Biochemist: The target is a DUF721 domain-containing protein from Gammaproteobacteria.

Target sequence: MPSPKPKNIDNLSVNAEGSLKYIFDNLSKIRQLDHIVKEKLHTNLGQHCRVINFRDNIIVIAAESSSWATRLKFESSELLSNLRSDGFPSLVSIKIVVSETSNNSKT

Starting minibinder: SPAEERREEFYEMLREQREKMEELREELIERIEEAEAKGDPKAEKLKEELAKVEQIIKDLESLRQYVEDPKDDPDFPEILENIILDFKEHLAQ

Predicted complex (target, then binder):
């Protein structure tokens, strides 16, 4: 009769309060934000940008080149305001990164 | 590759946590049976804890499936790192 470790009870009190729902909500939110961002940006810009992370109310958007990142920076204040008005009022900022492999739609 | 190594590390973390939760689930079932045999009203609180543990087990499997399913997403390695960070902070505290 192997008794499980007593630490399983301790883990229950810590881990059970924090179900994994937060992780799944975040994954779903990233996909939702990607869709919304593409709707809010000009089509040409949106096709070269992707939401890749959402953490601490900061959206991380990857642009496929530094040129596209610069264009996104010019629109980012308006994008942030639009996102805040459209269901994300607690957004803190948009962080822009460059990622050359951001667009796989060319398959 | 670094991304494949990170996925394997996360699989091990998920497996370990699932084993702990399965053991806890079994322990809770035994304690519930014990409490019910005595007419102890704590049985209902223990059933609430069991439901939470069962939800965590389901979430762990869903997360494993999400990470295992290949995605045509070149940013998945970065997404995975953030999932691992959240998992460590949330469940290992």
């Amino acid at each position: 009769m192997p008794s499980p470790k007593p630490k399983n009870i301790d883990n229950l009190s810590v881990n059970a309060e924090g179900s994994l729902k937060y992780i799944f909500d975040n994954l779903s939110k990233i996909r939702q934000l990607d869709h919304i961002v593409k709707e809010k940006l000009h089509t040409n810009l949106g096709q070269h940008c992707r939401v890749i992370n959402f953490r601490d109310n900061i959206i991380v958007i990857a642009a496929e080149s530094s040129s596209w990142a610069t264009r996104l920076k010019f629109e980012s204040s308006e994008l942030l305001s639009n996102l805040r008005s459209d269901g994300f009022p607690s957004l803190v900022s948009i962080k822009i990164v460059v990622s050359e492999t951001s667009n796989n739609s060319k398959t | 590759s670094p991304a494949e190594e990170r996925r394997e590390e996360f699989y091990e973390m998920l497996r370990e946590q699932r084993e702990k939760m399965e053991e806890l689930r079994e322990e809770l079932i035994e304690r519930i049976e014990e409490a019910e045999a005595k007419g102890d009203p704590k049985a209902e609180k223990l059933k609430e804890e069991l439901a939470k543990v069962e939800q965590i087990i389901k979430d762990l499997e869903s997360l494993r499936q999400y990470v295992e399913d290949p995605k045509d997403d070149p940013d998945f390695p970065e997404i995975l790192e953030n999932i691992i960070l959240d998992f460590k902070e949330h469940l290992a505290q």

Structural biologist: All structures and binding effects here are computed, with nothing measured experimentally.

Biochemist: What does D75Y do, in a binder loop?

Structural biologist: Asp75 has no assignable partners, since the starting pose is uncertain. The mutant ranks far better and becomes the working design. Tyr75 rests on the target's Arg50, Ile52, Ala62 and Ser99, where its broad ring probably anchors the binder against the strands.

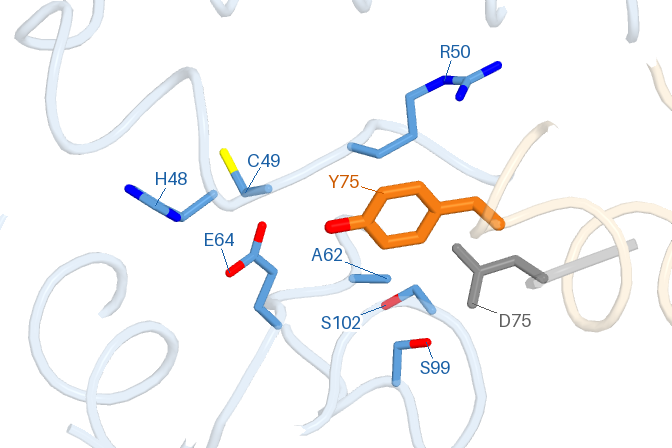
D75Y near the target's Arg50, Ala62 and Ser99, with the old side chain gray, the new orange and target residues blue. Here and below, any dashes link polar atoms that lie close in one sampled model; a bond that most other predictions lack is treated as absent in the text.

Biochemist: And K52R, in helix 2?

Structural biologist: The binder's Lys52 grazes the target's Ser13 and Glu17. Predicted binding is essentially unchanged, so lysine stays. Arginine keeps the charge and the same faint contacts, although binder Glu27 loses a salt bridge to target Lys5.

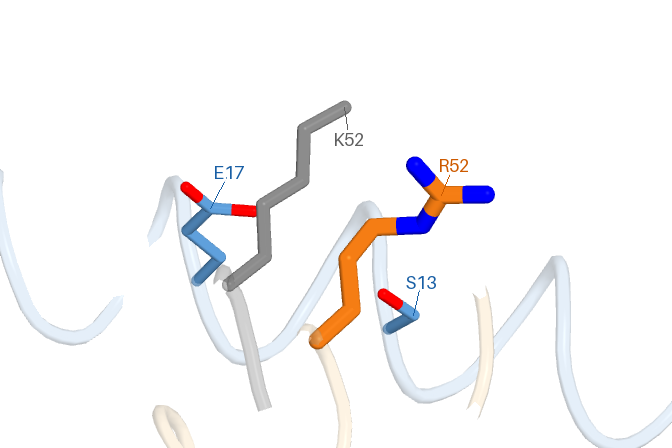
K52R beside the target's Ser13 and Glu17.

Biochemist: Y75E replaces the ring lying on the target's Arg50 and Ile52. What happens?

Structural biologist: It ranks far worse and is discarded. The pose becomes uncertain again. Glutamate could in principle pair with Arg50, but both acids fare poorly here, suggesting that packing matters more than charge.

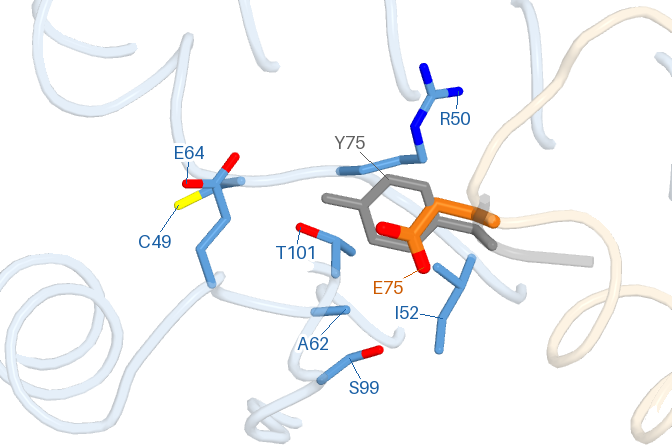
Y75E near the target's Arg50, Ile52 and Ala62.

Biochemist: What about P77G, in helix 3?

Structural biologist: Pro77 leans on the target's Thr101. Predicted affinity is lower with glycine, so proline remains. Gly77 has no lasting contact, and its flexibility may loosen the helix just after Tyr75.

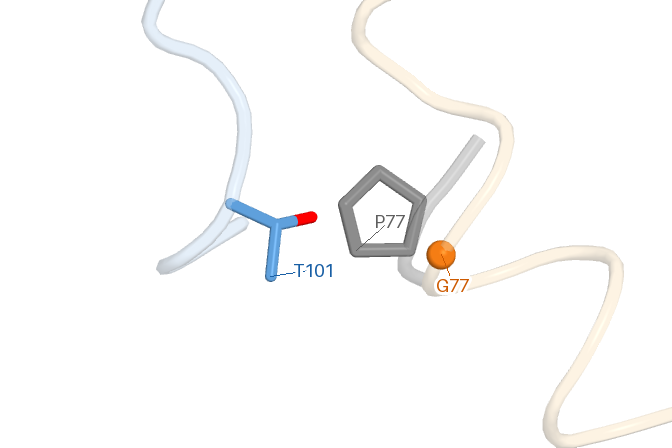
P77G beside the target's Thr101.

Biochemist: How does I56V+D59M fare, in helix 2?

Structural biologist: Ile56 touches the target's Ala16, and Asp59 its Leu20 and Phe24. The pair is predicted to improve binding, and both carry forward. Val56 adds target Glu17, while Met59 adds Lys21. Methionine plausibly suits this oily patch better than a charged acid, though the two mutations share the credit.

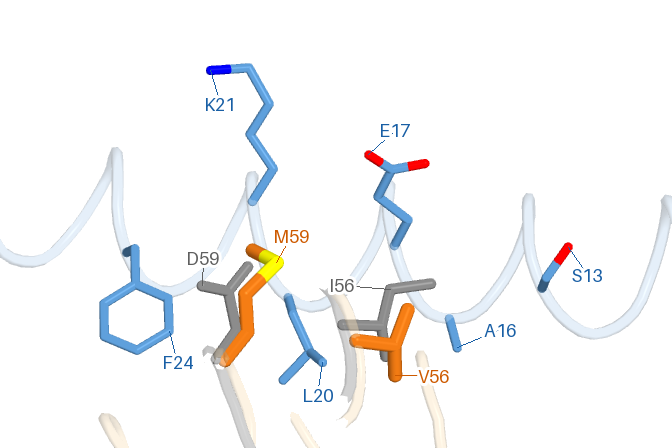
I56V+D59M facing the target's Ala16, Glu17, Leu20, Lys21 and Phe24.

Biochemist: Staying on that helix, E49Y+V56M?

Structural biologist: Glu49 hydrogen-bonds to the target's Ser13 and sits against its like-charged Asp10; Val56 meets Ala16 and Glu17. This is a poorer predicted binder, and neither mutation stays. Tyr49 packs against target Ile9 and Asp10 without the hydrogen bond, and Met56 also reaches Ser13. The added bulk may displace the helices, since binder Leu24 loses target Leu12.

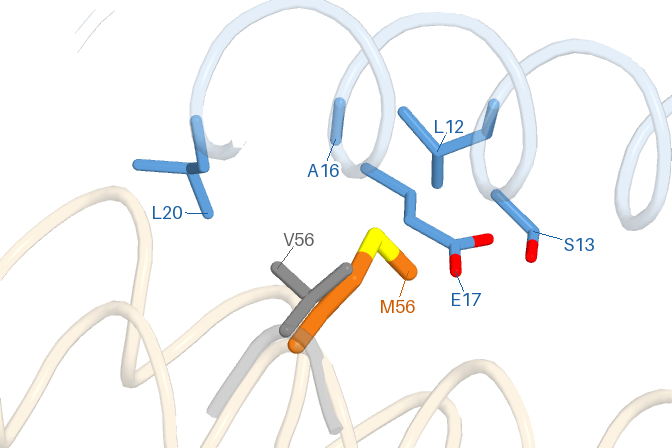
V56M near the target's Ser13, Ala16 and Glu17.

Biochemist: And K52Q+M59I?

Structural biologist: Lys52 brushes the target's Ser13, Val14 and Glu17, while Met59 spans Leu20, Lys21 and Phe24. Predicted binding is much weaker, so the working design stands. Gln52 touches only Ser13, Ile59 misses Phe24, and helix 1 loses contacts with target Ile9 and Leu12. Branched isoleucine may lack methionine's reach, but its effect isn't isolated.

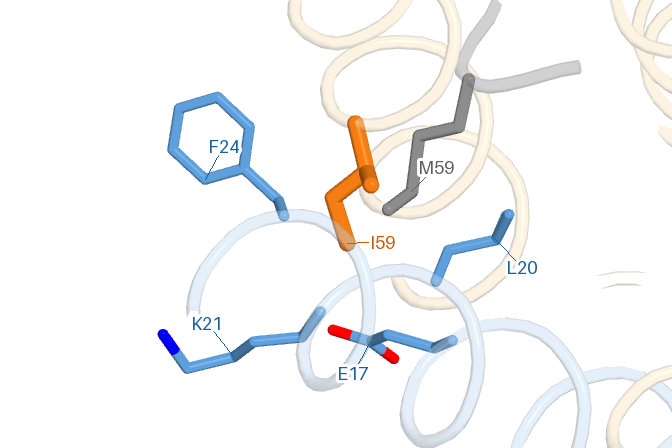
M59I facing the target's Leu20, Lys21 and Phe24.

Biochemist: Does D40E matter?

Structural biologist: Asp40 lies in a binder loop, with no regular target partner. The mutant ranks about the same and isn't kept. Glu40 finds no partner either, so the extra length apparently offers nothing.

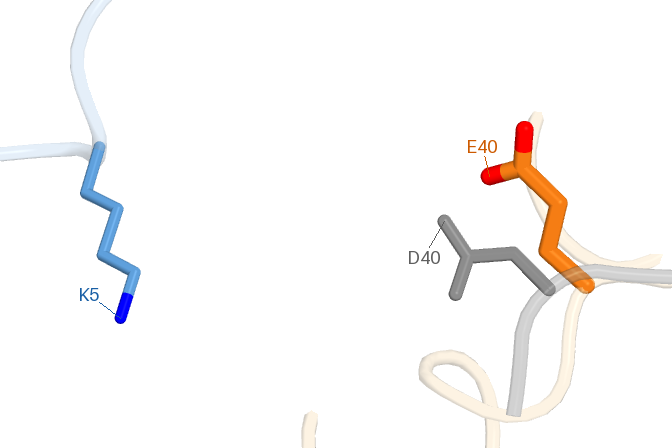
D40E with the target's Lys5.

Biochemist: What about R31Y+N82M?

Structural biologist: The binder's Arg31, in helix 1, skims target Lys5. Asn82, in helix 3, touches target Asn53 and hydrogen-bonds to the Ile52 backbone. The pair ranks worse and is dropped. Tyr31 gains hydrogen bonds and packing along the target's N-terminus, and Met82 meets Ile30 and Asn53. Methionine's side chain cannot keep the backbone bond, however, and binder Glu89 loses its salt bridge to target Arg55. Those losses may outweigh the gains.

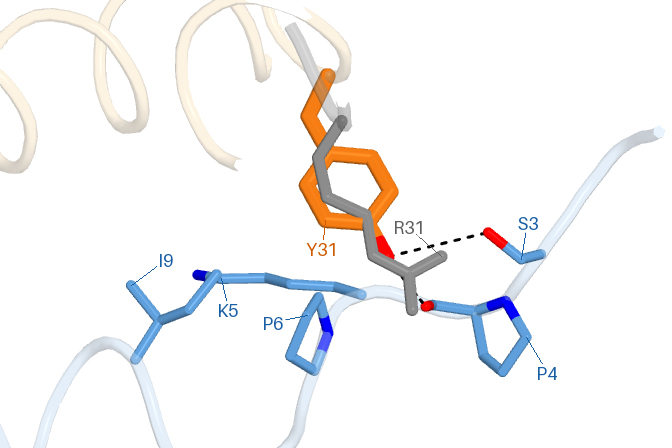
R31Y beside the target's Ser3, Pro4, Lys5, Pro6 and Ile9.

Biochemist: How about M59S+E78Y+E81P?

Structural biologist: Met59 covers the patch around target Phe24. In helix 3, Glu78 touches target Ile52 and hydrogen-bonds to Ser99, while Glu81 has no steady partner. Together the mutations are predicted to impair binding, and none stays. The pose moves, Ser59 retains only Leu20, and Tyr78 lies on Ile52 and Ser99. Pro81 makes no lasting contact and may distort its helix, compounding the lost packing at 59.

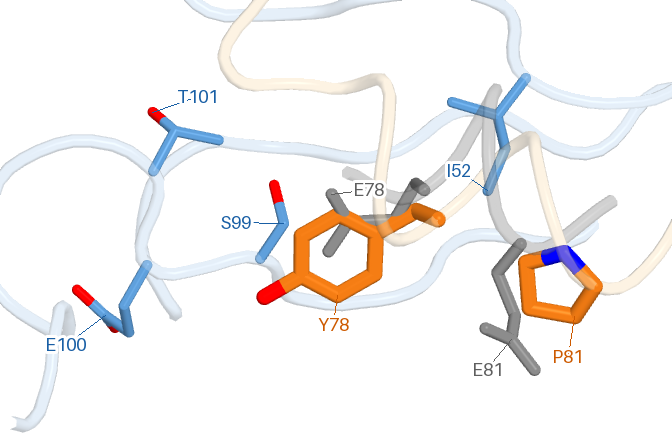
E78Y+E81P near the target's Ile52 and Ser99.

Biochemist: And K42M+E78K+I83T?

Structural biologist: Lys42, in helix 2, has no stable contact. Glu78 holds the target's Ile52 and Ser99, and Ile83 rests on its Leu27. Predicted affinity is far lower, so all are rejected. Met42 and Lys78 find no steady partners. Thr83 adds target Ile23 and a hydrogen bond to Asn26, but later residues of helix 3 lose contacts, suggesting that the helix sits less snugly.

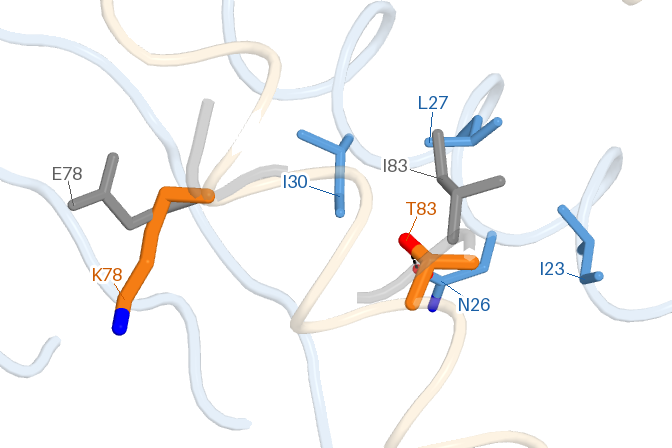
I83T+E78K with the target's Ile23, Asn26, Leu27 and Ile30, the old binder overlaid on the new pose.

Biochemist: What does K52R+L85Y+H90Q do?

Structural biologist: Lys52 only brushes the target, and Leu85 has no firm partner. His90, in helix 3, touches target Ser19 and Tyr22, with a backbone hydrogen bond to Ser19. The mutant ranks better and becomes the working design. Arg52 now packs against target Ser13 and Val14 and forms a salt bridge with Glu17. Tyr85 stays unengaged, and Gln90 keeps only the Ser19 packing. The bridge may help, but K52R alone was neutral, so the cause is unclear.

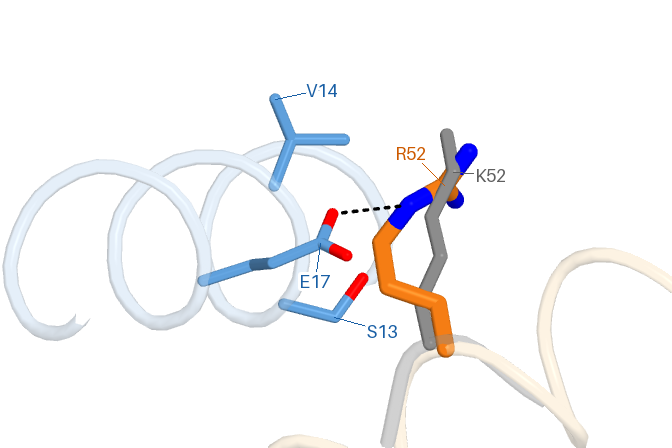
K52R near the target's Ser13, Val14 and Glu17.

Biochemist: And L24Q+R52D+Y75L?

Structural biologist: Leu24, in helix 1, touches target Ile9, Arg52 pairs with Glu17, and Tyr75 covers the strands. This is a much poorer predicted binder and is set aside. The binder repositions, Gln24 and Asp52 scarcely reach the target, and Leu75 has no lasting contact. Hydrophobicity alone may not replace the ring, though the other mutations confound that reading.

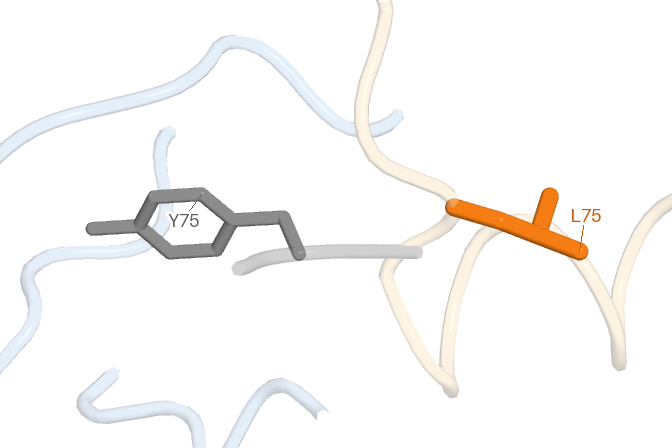
Y75L, with the old binder overlaid on the new pose and no target residue close enough to draw.

Biochemist: What happens with Y66K+E78T+Q90K?

Structural biologist: Tyr66, in helix 2, lies on target Leu27, Glu78 on Ile52 and Ser99, and Gln90 on Ser19. Predicted binding is weaker, and the working design is unchanged. Lys66 disengages, while Thr78 and Lys90 merely graze target Thr101 and Tyr22, respectively. New contacts elsewhere apparently don't compensate.

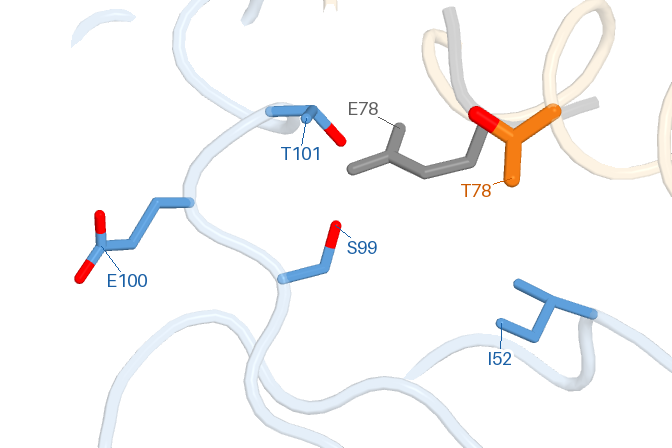
E78T near the target's Ile52, Ser99 and Thr101.

Biochemist: How does M21E+L63E+L91F fare?

Structural biologist: Met21, in helix 1, skims target Leu12. Leu63 packs against target Ile23 and Phe24, and Leu91 against Ala16, Ser19 and Leu20. The mutant ranks far worse and is discarded. In a shifted pose, Glu21 brushes Ala16 and Phe91 loses its hold. Glu63 gains a salt bridge with target Arg31 but gives up Ile23. Two new charges probably suit this nonpolar face badly.

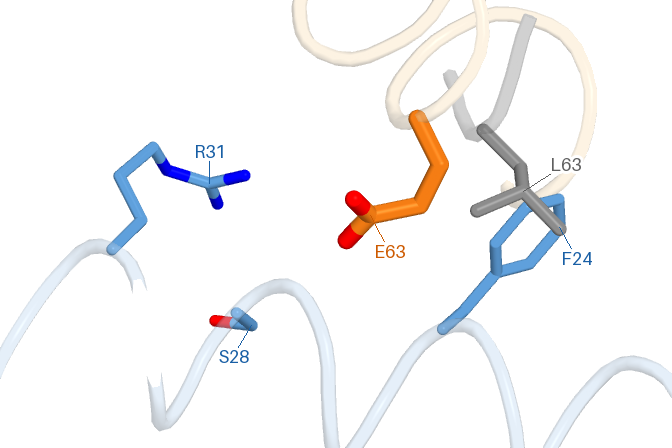
L63E near the target's Phe24 and Arg31, with the old binder overlaid on the new pose.

Biochemist: What about E27L+I79K+N82L?

Structural biologist: The binder's Glu27 grazes target Ile9, Ile79 lightly touches Leu27, Arg50 and Ile52, and Asn82 bonds to the Ile52 backbone. Predicted affinity is much lower, so none carries forward. Binder Leu27 packs against Ile9, but Leu82 keeps only target Asn53, losing the hydrogen bond as methionine did. Lys79 makes only faint contacts, and its charge may be unwelcome near target Arg50.

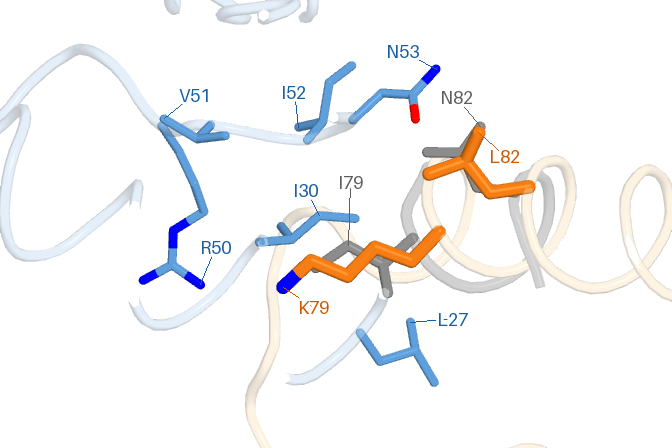
N82L+I79K near the target's Arg50, Ile52 and Asn53.

Biochemist: And M21F+P70S+E78Y?

Structural biologist: Met21 just reaches target Leu12, Pro70 has no steady partner, and Glu78 meets Ile52 and Ser99. The combination is predicted to improve binding and becomes the working design. Phe21 covers target Leu12, Ser13 and Ala16, while Ser70 stays unengaged. Tyr78 packs against Ile52, Val97 and Ser99 and hydrogen-bonds to the Val98 backbone. Binder Asn82 gains a hydrogen bond to Arg55, though Arg52 loses Glu17. Both rings plausibly add buried surface, but Tyr78 also appeared in a poorer mutant, so context matters.

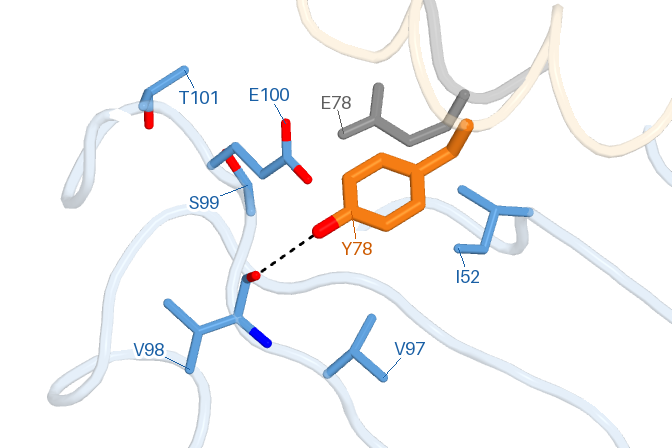
E78Y beside the target's Ile52, Val97, Val98 and Ser99.

Biochemist: What does R52H do?

Structural biologist: Arg52 now touches target Val14 and forms a salt bridge with Asp10. Predicted binding hardly changes, so arginine stays. His52 keeps Val14 and hydrogen-bonds to Glu17, apparently an even trade.

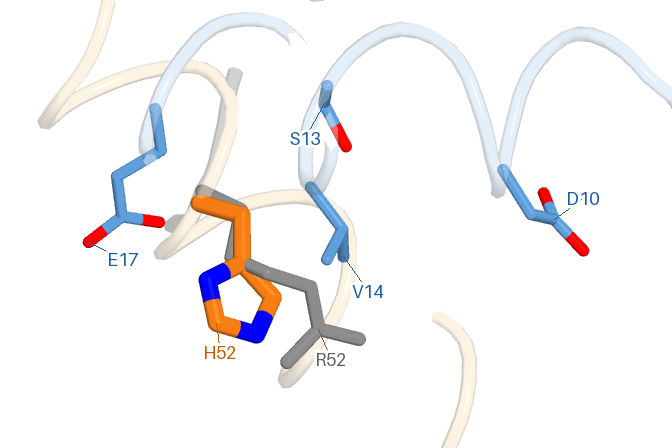
R52H near the target's Asp10, Val14 and Glu17.

Biochemist: Which design is best overall?

Structural biologist: The one carrying M21F+K52R+I56V+D59M+P70S+D75Y+E78Y+L85Y+H90Q ranks far above the start, with a confidently predicted interface.

Final sequence: SPAEERREEFYEMLREQREKFEELREELIERIEEAEAKGDPKAEKLKEELARVEQVIKMLESLRQYVEDSKDDPYFPYILENIIYDFKEQLAQ

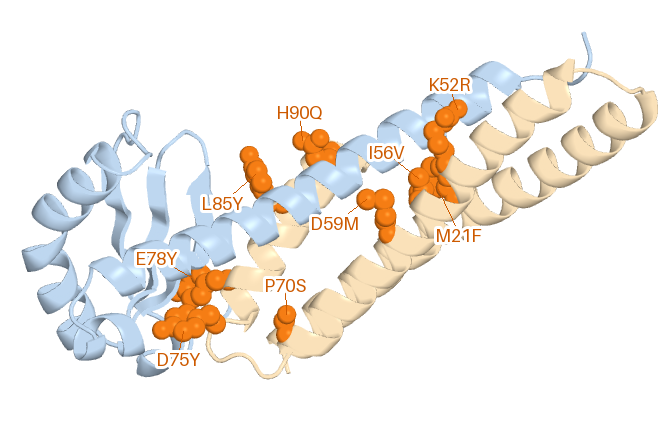
The final complex, with the target pale blue, the binder pale orange and side chains differing from the start as orange spheres.

Biochemist: So what does this target want?

Structural biologist: The predictions most clearly favor tyrosine at binder position 75, against the target's Arg50, Ile52 and Ala62, with Pro77 retained. Evidence from combined mutations supports a second ring at 78 and a hydrogen-bonding side chain at 82. Along the target's helices they favor nonpolar packing: binder Phe21 on Leu12, Leu24 on Ile9, Val56 and Leu91 on Ala16, a long Met59 and Leu63 on Phe24, and Tyr66 and Ile83 on Leu27. Position 52 accepts lysine, arginine or histidine.

They disfavor acids at 75 and glycine at 77. Less certainly, they also disfavor charges on the nonpolar face, shorter side chains at 59, and purely hydrophobic ones at 82.